The target is a 4Fe4S-binding SPASM domain-containing protein from Bacteroidales.

Target sequence: MFNNTKKFSTEDNFIKYNQTCYANSYSMSILSSGNCTVCEMLYDNPDFVLGNVLNMSIEEIWNSPKALKLYSKKKEFIEDKNTPCYSCGVYDTCKNKLAKKVCYVDIAKVYGVGKYEYPDPRCPRSIKTNVIL

Starting antibody Fv, with each chain numbered sequentially: VH: DVQLQESGPSLVKPSQTLSLTCSVTGDSIDDDFWSWIRKFPGNRLEYMGYVFGSRPIYYNPSLKSRISITRDTSKNQYYLDLNSVTTEDTATYYCANFLLSYWGQGTLVTVSA VL: DIVLTQSPATLSVTPGNSVSLSCRASQSVTKNLHWYQQKSHESPRLLIKFADNLESGIPSRFSGSGSGTDFTLSINSVETEDFGMYFCQQDFYNPITFGGGTKLEIK

Predicted complex (target, then binder):
């Protein structure tokens, strides 16, 4: 049974009170295909495939430009200017710091492939409301 | 804002080590990716490598046996060492951040006897 | 390695006219293609990131387009300060590579 997801009232409250997800900061998952991703619950979502161990070393994958962009999440790396995160004043605190409050699995569930730069559905800047996760 | 400045010798003899320093102001070097790029005579640019935080340093495979990039966070500086230089290493050397939105002024290093 | 081929090598233009510069990648880099200007005795300056995102502080006469393998930098109504070298650069694959450059010069 999916639960209805409520938004926090402000970005600061989202950052302070939402649970932290460490998967996209400290770990890399290796799938049976050899594809490496930030979280195994994303499966083969191409937005999050960092490389493949059949033809790359772990060091090469971990230090690839895509891995560094995804794990560092610096604001200047935002490709899609239409994301509500593009103009967010607390972006660096929210997405850049080690204590991440953003769940890429839930973003992918809500927005689909190609929208990984969109807000977590619990963030007040998310354009989706009352979504079932 | 962020400023970068290269320093080091302008002349290096073949077989020696080329050593350069990049001094960064306006940002902490722990907060970004830091790169070395060089421009050869004839306007060819080569991306040499980058460093971020405690992650393993990336080196261009064409240089990997000769290049070392290190940093000193207390001085807010990072460094390039290129071993066993030849005249083909004569170039203008730049420091920059990873996305190359901030560049140093560049320093011409000539390798000759 | 991804080879970026820029054309033409030299482009002569009268100020006030518009130009387009081409960059072709040997395989798809998606939109991970960036454009730089370098004038004599200066460092490169970022103009366009991610194929079509104009960098802050860059005049609106500059624009970029393309995705995959074919990319274009356009300069509408070229001004005298625009003459110099233009480079494309990709950071989708390691090693990060640059194009050979296009020289924009006064006709």
């Amino acid at each position: 049974m999916f639960n209805n997801t409520k938004k926090f009232s402000t970005e600061d409250n989202f950052i302070k009170y939402n649970q932290t997800c460490y998967a996209n900061s400290y770990s890399m998952s290796i799938l049976s295909s050899g594809n490496c991703t930030v979280c195994e619950m994303l499966y083969d979502n191409p937005d999050f495939v960092l490389g493949n161990v059949l033809n790359m070393s772990i060091e090469e994958i971990w230090n690839s430009p895509k891995a560094l962009k995804l794990y560092s999440k610096k604001k200047e790396f935002i490709e899609d200017k239409n994301t509500p995160c593009y103009s967010c004043g607390v972006y660096d605190t929210c997405k850049n710091k080690l204590a991440k409050k953003v769940c890429y699995v839930d973003i992918a569930k809500v927005y689909g492939v190609g929208k990984y730069e969109y807000p977590d559905p619990r963030c007040p800047r998310s354009i989706k409301t009352n979504v079932i996760l | 804002d962020v400023q970068l400045q290269e320093s080091g010798p302008s002349l290096v003899k073949p077989s020696q080590t080329l050593s350069l320093t990049c001094s960064v102001t306006g940002d902490s070097i722990d907060d970004d990716f830091w790169s070395w790029i060089r421009k050869f005579p004839g306007n060819r640019l080569e991306y040499m490598g980058y460093v971020f935080g405690s992650r393993p340093i990336y080196y261009n495979p064409s240089l990997k046996s000769r290049i070392s990039i290190t940093r000193d966070t207390s001085k807010n500086q990072y460094y390039l060492d290129l071993n066993s230089v030849t005249t083909e290493d004569t170039a203008t050397y730049y420091c920059a951040n990873f996305l190359l939105s901030y560049w140093g002024q560049g320093t011409l290093v000539t390798v000759s006897a | 390695d991804i080879v970026l081929t820029q054309s033409p090598a030299t482009l002569s233009v009268t100020p006030g006219n518009s130009v387009s510069l081409s960059c072709r990648a040997s395989q798809s880099v998606t939109k991970n293609l960036h454009w730089y200007q370098q004038k004599s005795h200066e460092s490169p300056r970022l103009l366009i990131k991610f194929a079509d995102n104009l960098e802050s502080g860059i005049p609106s006469r500059f624009s970029g387009s393309g995705s995959g393998t074919d990319f274009t930098l356009s300069i509408n109504s070229v001004e005298t300060e625009d003459f110099g070298m233009y480079f494309c650069q990709q950071d989708f694959y390691n090693p990060i590579t640059f194009g050979g450059g296009t020289k924009l010069e006064i006709k």

Every structure and binding effect described here comes from computation, and none was measured.

The first mutant has glutamine in place of light Tyr93, a CDR-L3 residue that only grazes target Pro65. Predicted binding is stronger, and this becomes the parent sequence. Gln93 makes no lasting contact with the target, so the contacts do not explain the gain.

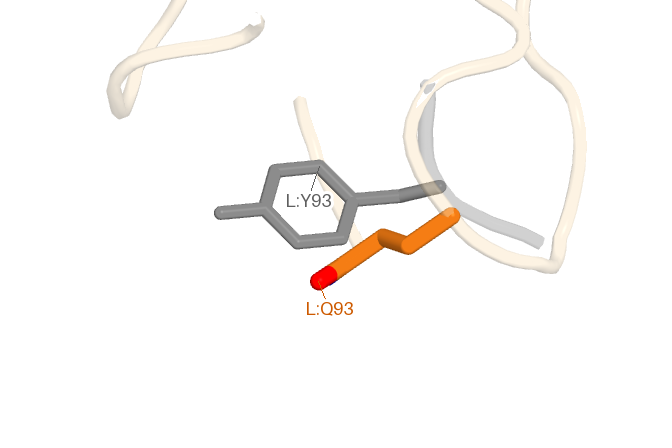
Glutamine in place of light Tyr93, with the old side chain gray and the new one orange; target residues, blue in these close-ups, are too distant to appear. The close-ups each come from a single predicted structure, whose polar contacts are dashed; the text goes by what most predictions agree on, which may be fewer bonds.

Three light-chain mutations come next: tyrosine in place of Phe50 and arginine in place of both Asn53 and Asn94. Phe50 rests on target Phe77, Ile78 and Glu79, Asn53 hydrogen-bonds to the Glu79 backbone and touches Lys81, and Asn94 lies against Pro65. Computed binding goes down sharply. The mutant cannot be placed reliably on the target, and the three effects cannot be separated.

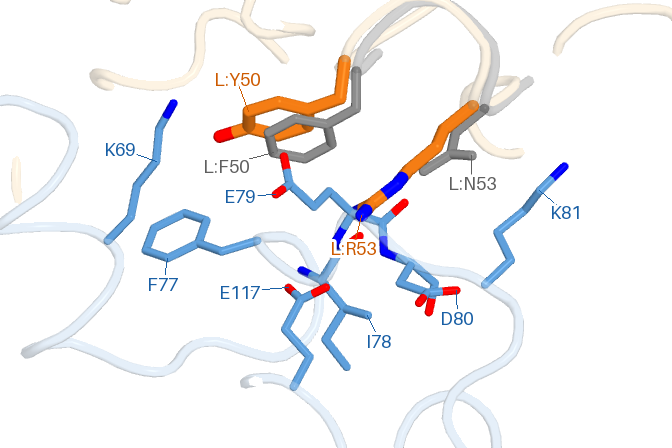
Light Tyr50 and Arg53, overlaid on the parent pose near target Phe77, Ile78, Glu79 and Lys81.

Arginine in place of light Asn53 is then tried alone, again changing the residue that meets target Glu79 and Lys81. It is predicted to be very harmful. Arg53 forms a salt bridge with Glu79, but heavy Phe98 and light Phe50 both lose target Phe77, and light Lys49 loses its hydrogen bond to the target Glu76 backbone. The long side chain probably shifts the antibody, trading several well-fitted contacts for one charge pair.

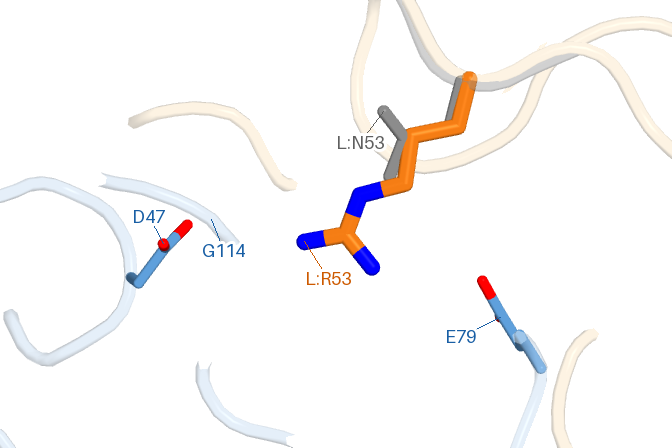
Arginine in place of light Asn53 near target Asp47 and Glu79, with the parent overlaid on the new pose.

On the heavy chain, a mutant puts methionine in place of Asp31, glutamate in place of Asp32 and histidine in place of Phe52. The Asp31 backbone hydrogen-bonds to target Lys74, Asp32 sits near the like-charged Glu76, and Phe52 just brushes Ser72. Predicted binding is weaker. Met31 now touches target Leu98, Glu32 pairs with Lys74, and His52 meets Tyr71. These and other new contacts may reflect a shifted, less favorable fit, with the backbone bond from position 31 gone.

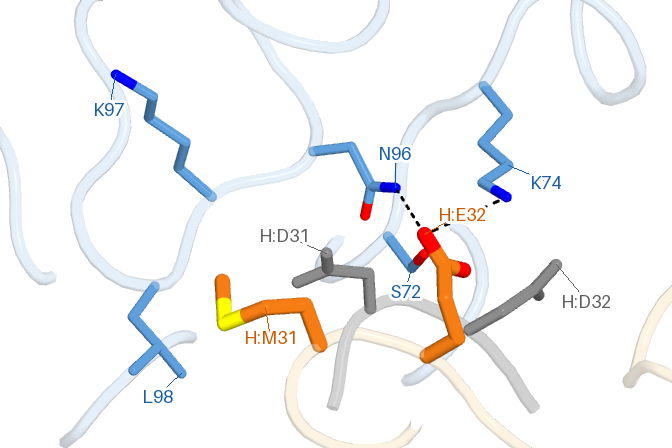
Heavy Met31 and Glu32 near target Ser72, Lys74 and Leu98, with the parent overlaid on the new pose.

Glycine in place of light Phe50 removes the CDR-L2 ring that covers target Phe77, Ile78 and Glu79. Computed binding falls steeply. Gly50 holds no steady contact, and nearby light Asn53 lets go of target Glu79 and Lys81. The ring seems both to bury nonpolar surface and to keep its neighbor in position.

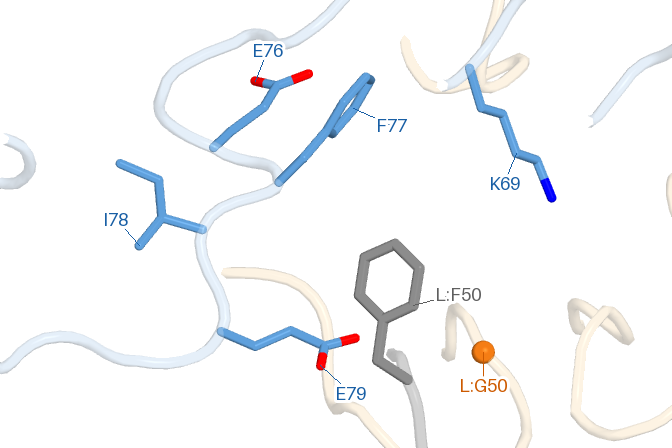
Glycine in place of light Phe50, beside target Phe77, Ile78 and Glu79.

Another mutant combines tyrosine in place of heavy Asp32 with histidine in place of both heavy Arg55 and light Asp91. Asp32 is close to target Glu76, Arg55 hydrogen-bonds to the Trp62 backbone while lying against Trp62 and Leu68, and Asp91 forms a salt bridge with Lys69. Predicted binding is much weaker. No dependable pose emerges, plausibly because two polar anchors are altered at once.

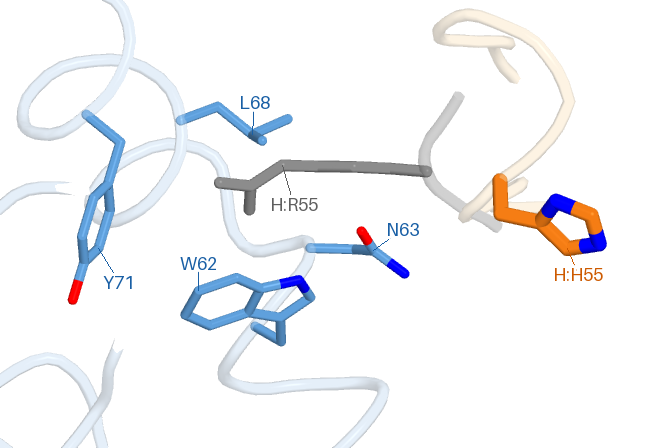
Histidine in place of heavy Arg55, overlaid on the parent pose near target Trp62, Asn63, Leu68 and Tyr71.

Glycine in place of heavy Arg55, by itself, tests the CDR-H2 side chain that reaches target Trp62 and Leu68. The mutation is predicted to be severely harmful, and it leaves the pose uncertain. Arginine offers a long stem for packing and a tip that donates hydrogen bonds, and this site probably uses both. Glycine may also loosen the loop.

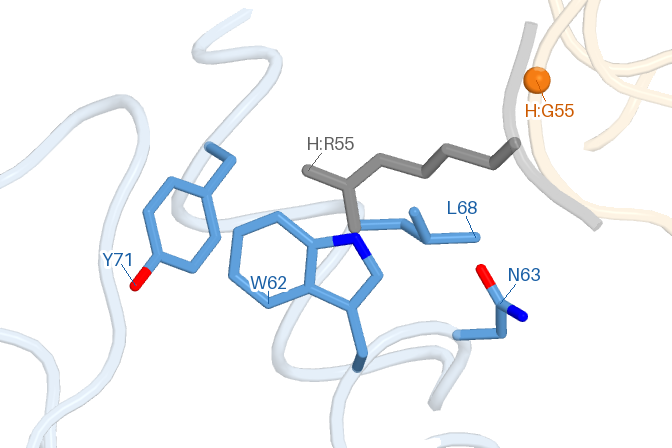
Glycine in place of heavy Arg55, overlaid on the parent pose beside target Trp62 and Leu68.

The next mutant has isoleucine in place of heavy Phe33, tyrosine in place of heavy Phe52 and methionine in place of heavy Leu99. In the parent sequence, Phe33 contacts target Leu68, Phe52 skims Ser72, and Leu99 lies on Glu76 and Phe77. Computed binding goes up, and all three mutations join the parent sequence. Ile33 touches both Leu68 and Phe77, Tyr52 settles against Leu68 and Ser72, and Met99 keeps the contacts of leucine. Heavy Asn97 and Ser101 also gain hydrogen bonds to target Glu76. The reshaped side chains probably fit this helical surface more closely, though none can be credited individually.

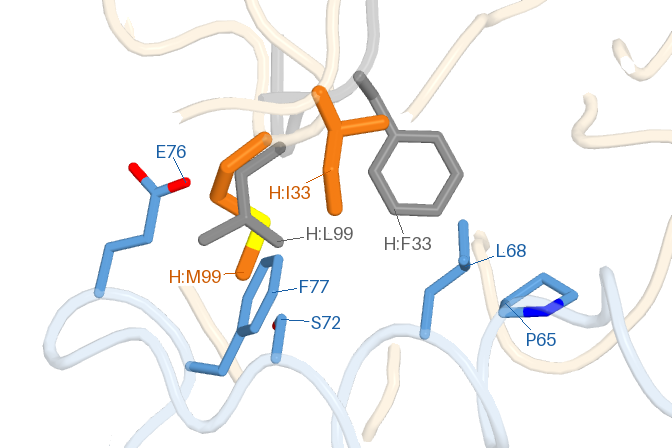
Heavy Ile33 and Met99 among target Leu68, Ser72, Glu76 and Phe77.

Within CDR-H2, a mutant carries glycine in place of heavy Tyr50, alanine in place of Pro56 and tryptophan in place of Tyr58. Tyr50 hydrogen-bonds to the target Asn63 backbone and touches Leu68, Pro56 meets Glu59 and bonds to Asn63 through its own backbone, and Tyr58 hardly reaches Asn63. Predicted binding is far weaker. Trp58 bonds to the Asn63 backbone and spreads over target Ser64, Pro65 and Leu68, but Gly50 and Ala56 lose contact, and heavy Arg55 comes off target Trp62. The new ring apparently cannot make up for the loop's original grip.

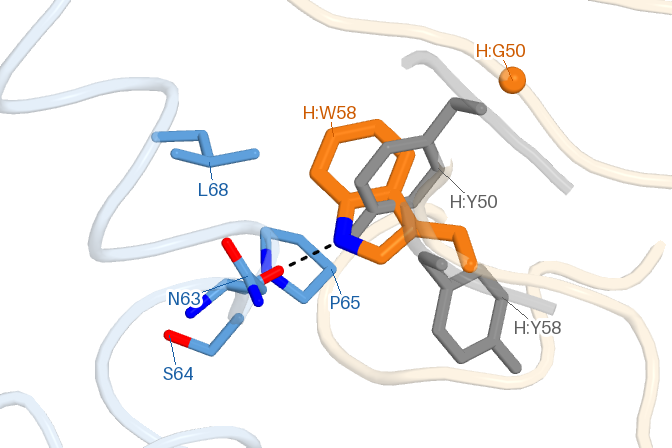
Heavy Trp58 and Gly50 near target Asn63, Ser64, Pro65 and Leu68.

Alanine in place of heavy Tyr50 is next combined with tyrosine in place of light Asn32 and isoleucine in place of light Gln93. Besides the Tyr50 contacts with target Asn63 and Leu68, this changes a hydrogen bond from Asn32 to Lys69 and a glancing touch of Gln93 on Pro65. Together they are predicted to be highly harmful. Tyr32 reaches target Lys69 and Glu79, and Ile93 stays marginal. Ala50 makes no stable contact, while heavy Tyr52 loses target Leu68 and heavy Pro56 loses Glu59 and Asn63. Both mutants that shrink Tyr50 disturb its neighbors, suggesting that it supports the loop, although neither isolates it.

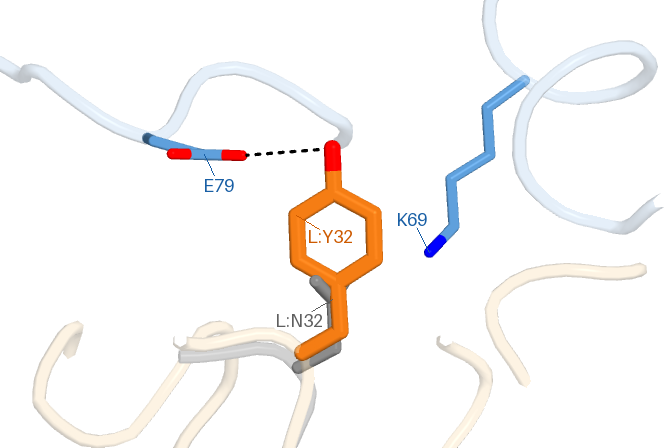
Tyrosine in place of light Asn32, with target Lys69 and Glu79.

A further heavy-chain mutant has glutamate in place of Asp32, phenylalanine in place of Arg55 and leucine in place of Ile57. Asp32 lies against target Lys74 near Glu76, Arg55 holds Trp62, Leu68 and now Tyr71, and Ile57 grazes Asn63. Computed binding goes down. Glu32 forms a salt bridge with Lys74 and Leu57 engages Asn63 and Leu68, but Phe55 finds no steady partner, and heavy Ile33 and Tyr52 lose contacts. Bulk alone seems a poor substitute for arginine's reach and hydrogen bonding.

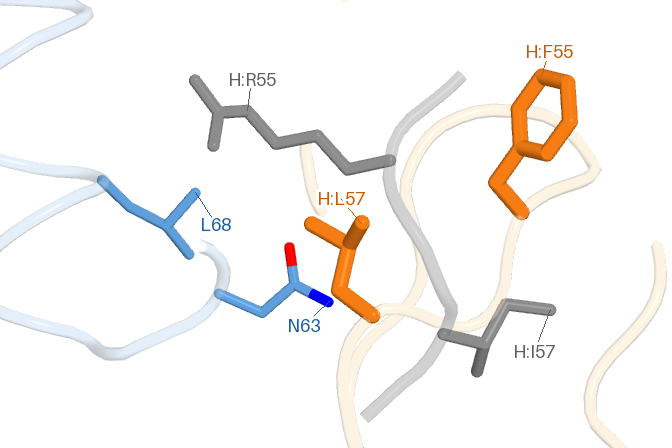
Heavy Phe55 and Leu57 near target Asn63 and Leu68, with the parent overlaid on the new pose.

Glutamine in place of heavy Tyr58, arginine in place of heavy Phe98 and serine in place of light Asn94 are tried together. Tyr58 is at the fringe of target Asn63, Phe98 contacts Pro65 and Phe77, and Asn94 also touches Pro65. Predicted binding is much weaker, with no trustworthy pose. A likely contributor is Arg98, which brings a positive charge to a nonpolar patch near target Lys69.

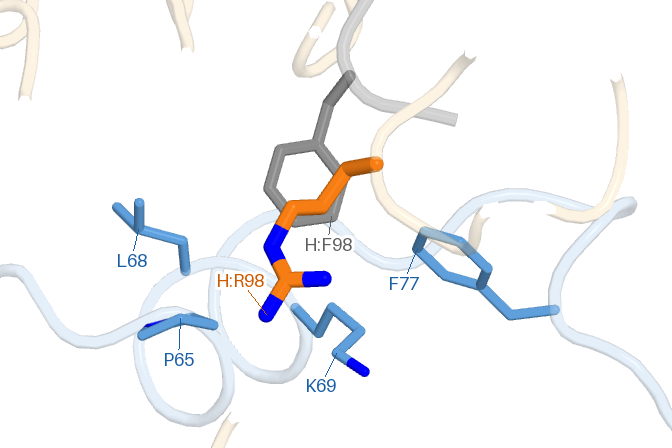
Arginine in place of heavy Phe98, with target Pro65, Leu68, Lys69 and Phe77.

Tryptophan in place of heavy Tyr52 enlarges the ring that rests on target Leu68 and Ser72. It is predicted to be harmless but no real help, so the parent sequence keeps tyrosine. Trp52 retains both contacts and adds target Tyr71, while heavy Asp32 gains a salt bridge with target Lys74. There appears to be room for either ring.

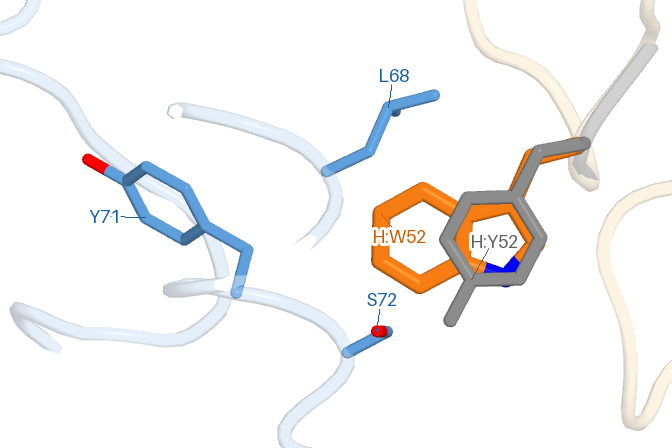
Tryptophan in place of heavy Tyr52, against target Leu68, Tyr71 and Ser72.

The following mutant has arginine in place of heavy Tyr58, isoleucine in place of light Phe50 and methionine in place of light Leu54. Tyr58 and Leu54 only brush target Asn63 and Lys81, respectively, while Phe50 covers Phe77 through Glu79. Computed binding drops heavily, and the pose is unresolved. Given the glycine result, losing the flat ring at position 50 is a reasonable suspect.

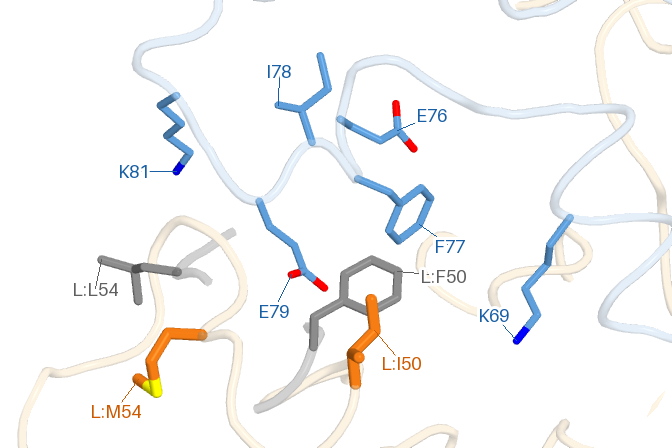
Light Ile50 and Met54 near target Phe77, Ile78, Glu79 and Lys81.

Threonine in place of heavy Ile57 changes a residue that scarcely meets target Asn63. Predicted binding is about the same, and the mutation is not kept. Thr57 is just as peripheral, which probably explains why a smaller, more polar side chain is tolerated.

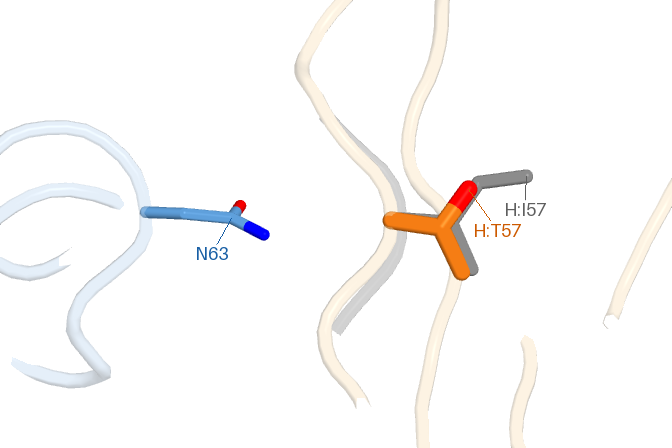
Threonine in place of heavy Ile57, beside target Asn63.

Histidine in place of heavy Arg55 is also tried with serine in place of both light Phe50 and light Asp91. The original residues hold the target at Trp62, Leu68 and Tyr71, at Phe77 through Glu79, and at Lys69, respectively. The combination is predicted to be very harmful. No reliable pose is found, as might be expected when three separate footholds change together.

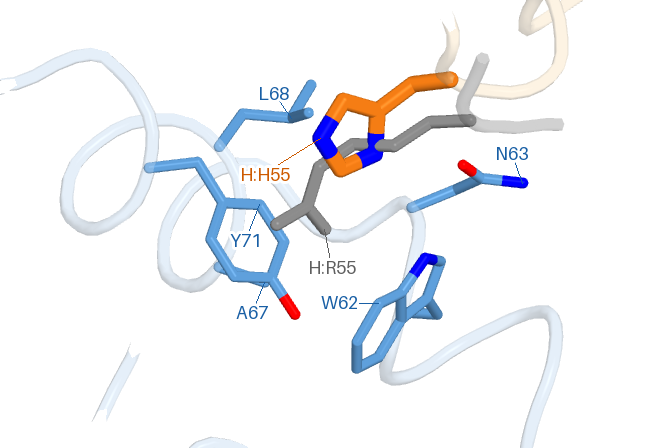
Histidine in place of heavy Arg55, near target Trp62, Leu68 and Tyr71.

The best design is therefore the parent sequence carrying light Gln93 and heavy Ile33, Tyr52 and Met99. Its predicted binding is much stronger than that of the starting antibody, and its modelled interface is moderately confident.

Final sequence: VH: DVQLQESGPSLVKPSQTLSLTCSVTGDSIDDDIWSWIRKFPGNRLEYMGYVYGSRPIYYNPSLKSRISITRDTSKNQYYLDLNSVTTEDTATYYCANFMLSYWGQGTLVTVSA VL: DIVLTQSPATLSVTPGNSVSLSCRASQSVTKNLHWYQQKSHESPRLLIKFADNLESGIPSRFSGSGSGTDFTLSINSVETEDFGMYFCQQDFQNPITFGGGTKLEIK

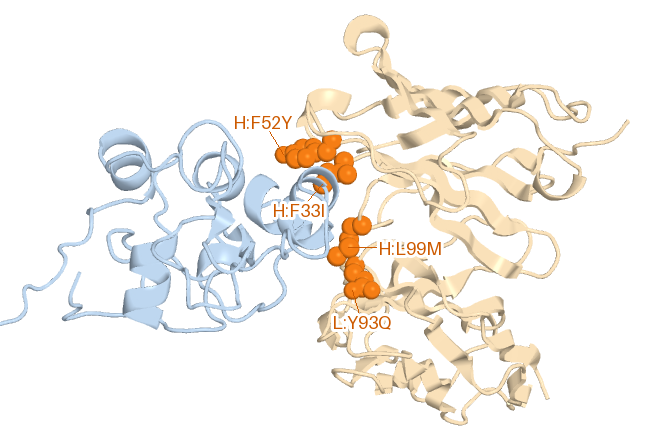
The whole final complex, with the target pale blue, the antibody pale orange and the mutated side chains as orange spheres.

The predictions favor a binder that covers target Pro65, Leu68 and Phe77 with nonpolar side chains and surrounds them with well-placed polar contacts. Single mutations give the clearest support to arginine at heavy 55, reaching target Trp62, and to phenylalanine at light 50 and compact asparagine at light 53, along the target's Phe77 to Lys81 stretch. Heavy Ile33, Tyr52 and Met99 are favored as a set, with tryptophan also acceptable at 52 and threonine at peripheral heavy 57. Combined mutants suggest, less firmly, keeping heavy Tyr50 and Pro56 at target Asn63, heavy Phe98 on the nonpolar patch, and light Asp91 paired with target Lys69. The predictions argue against shrinking these anchors, putting charge into the nonpolar patch, or gaining a salt bridge at the expense of existing packing and backbone hydrogen bonds.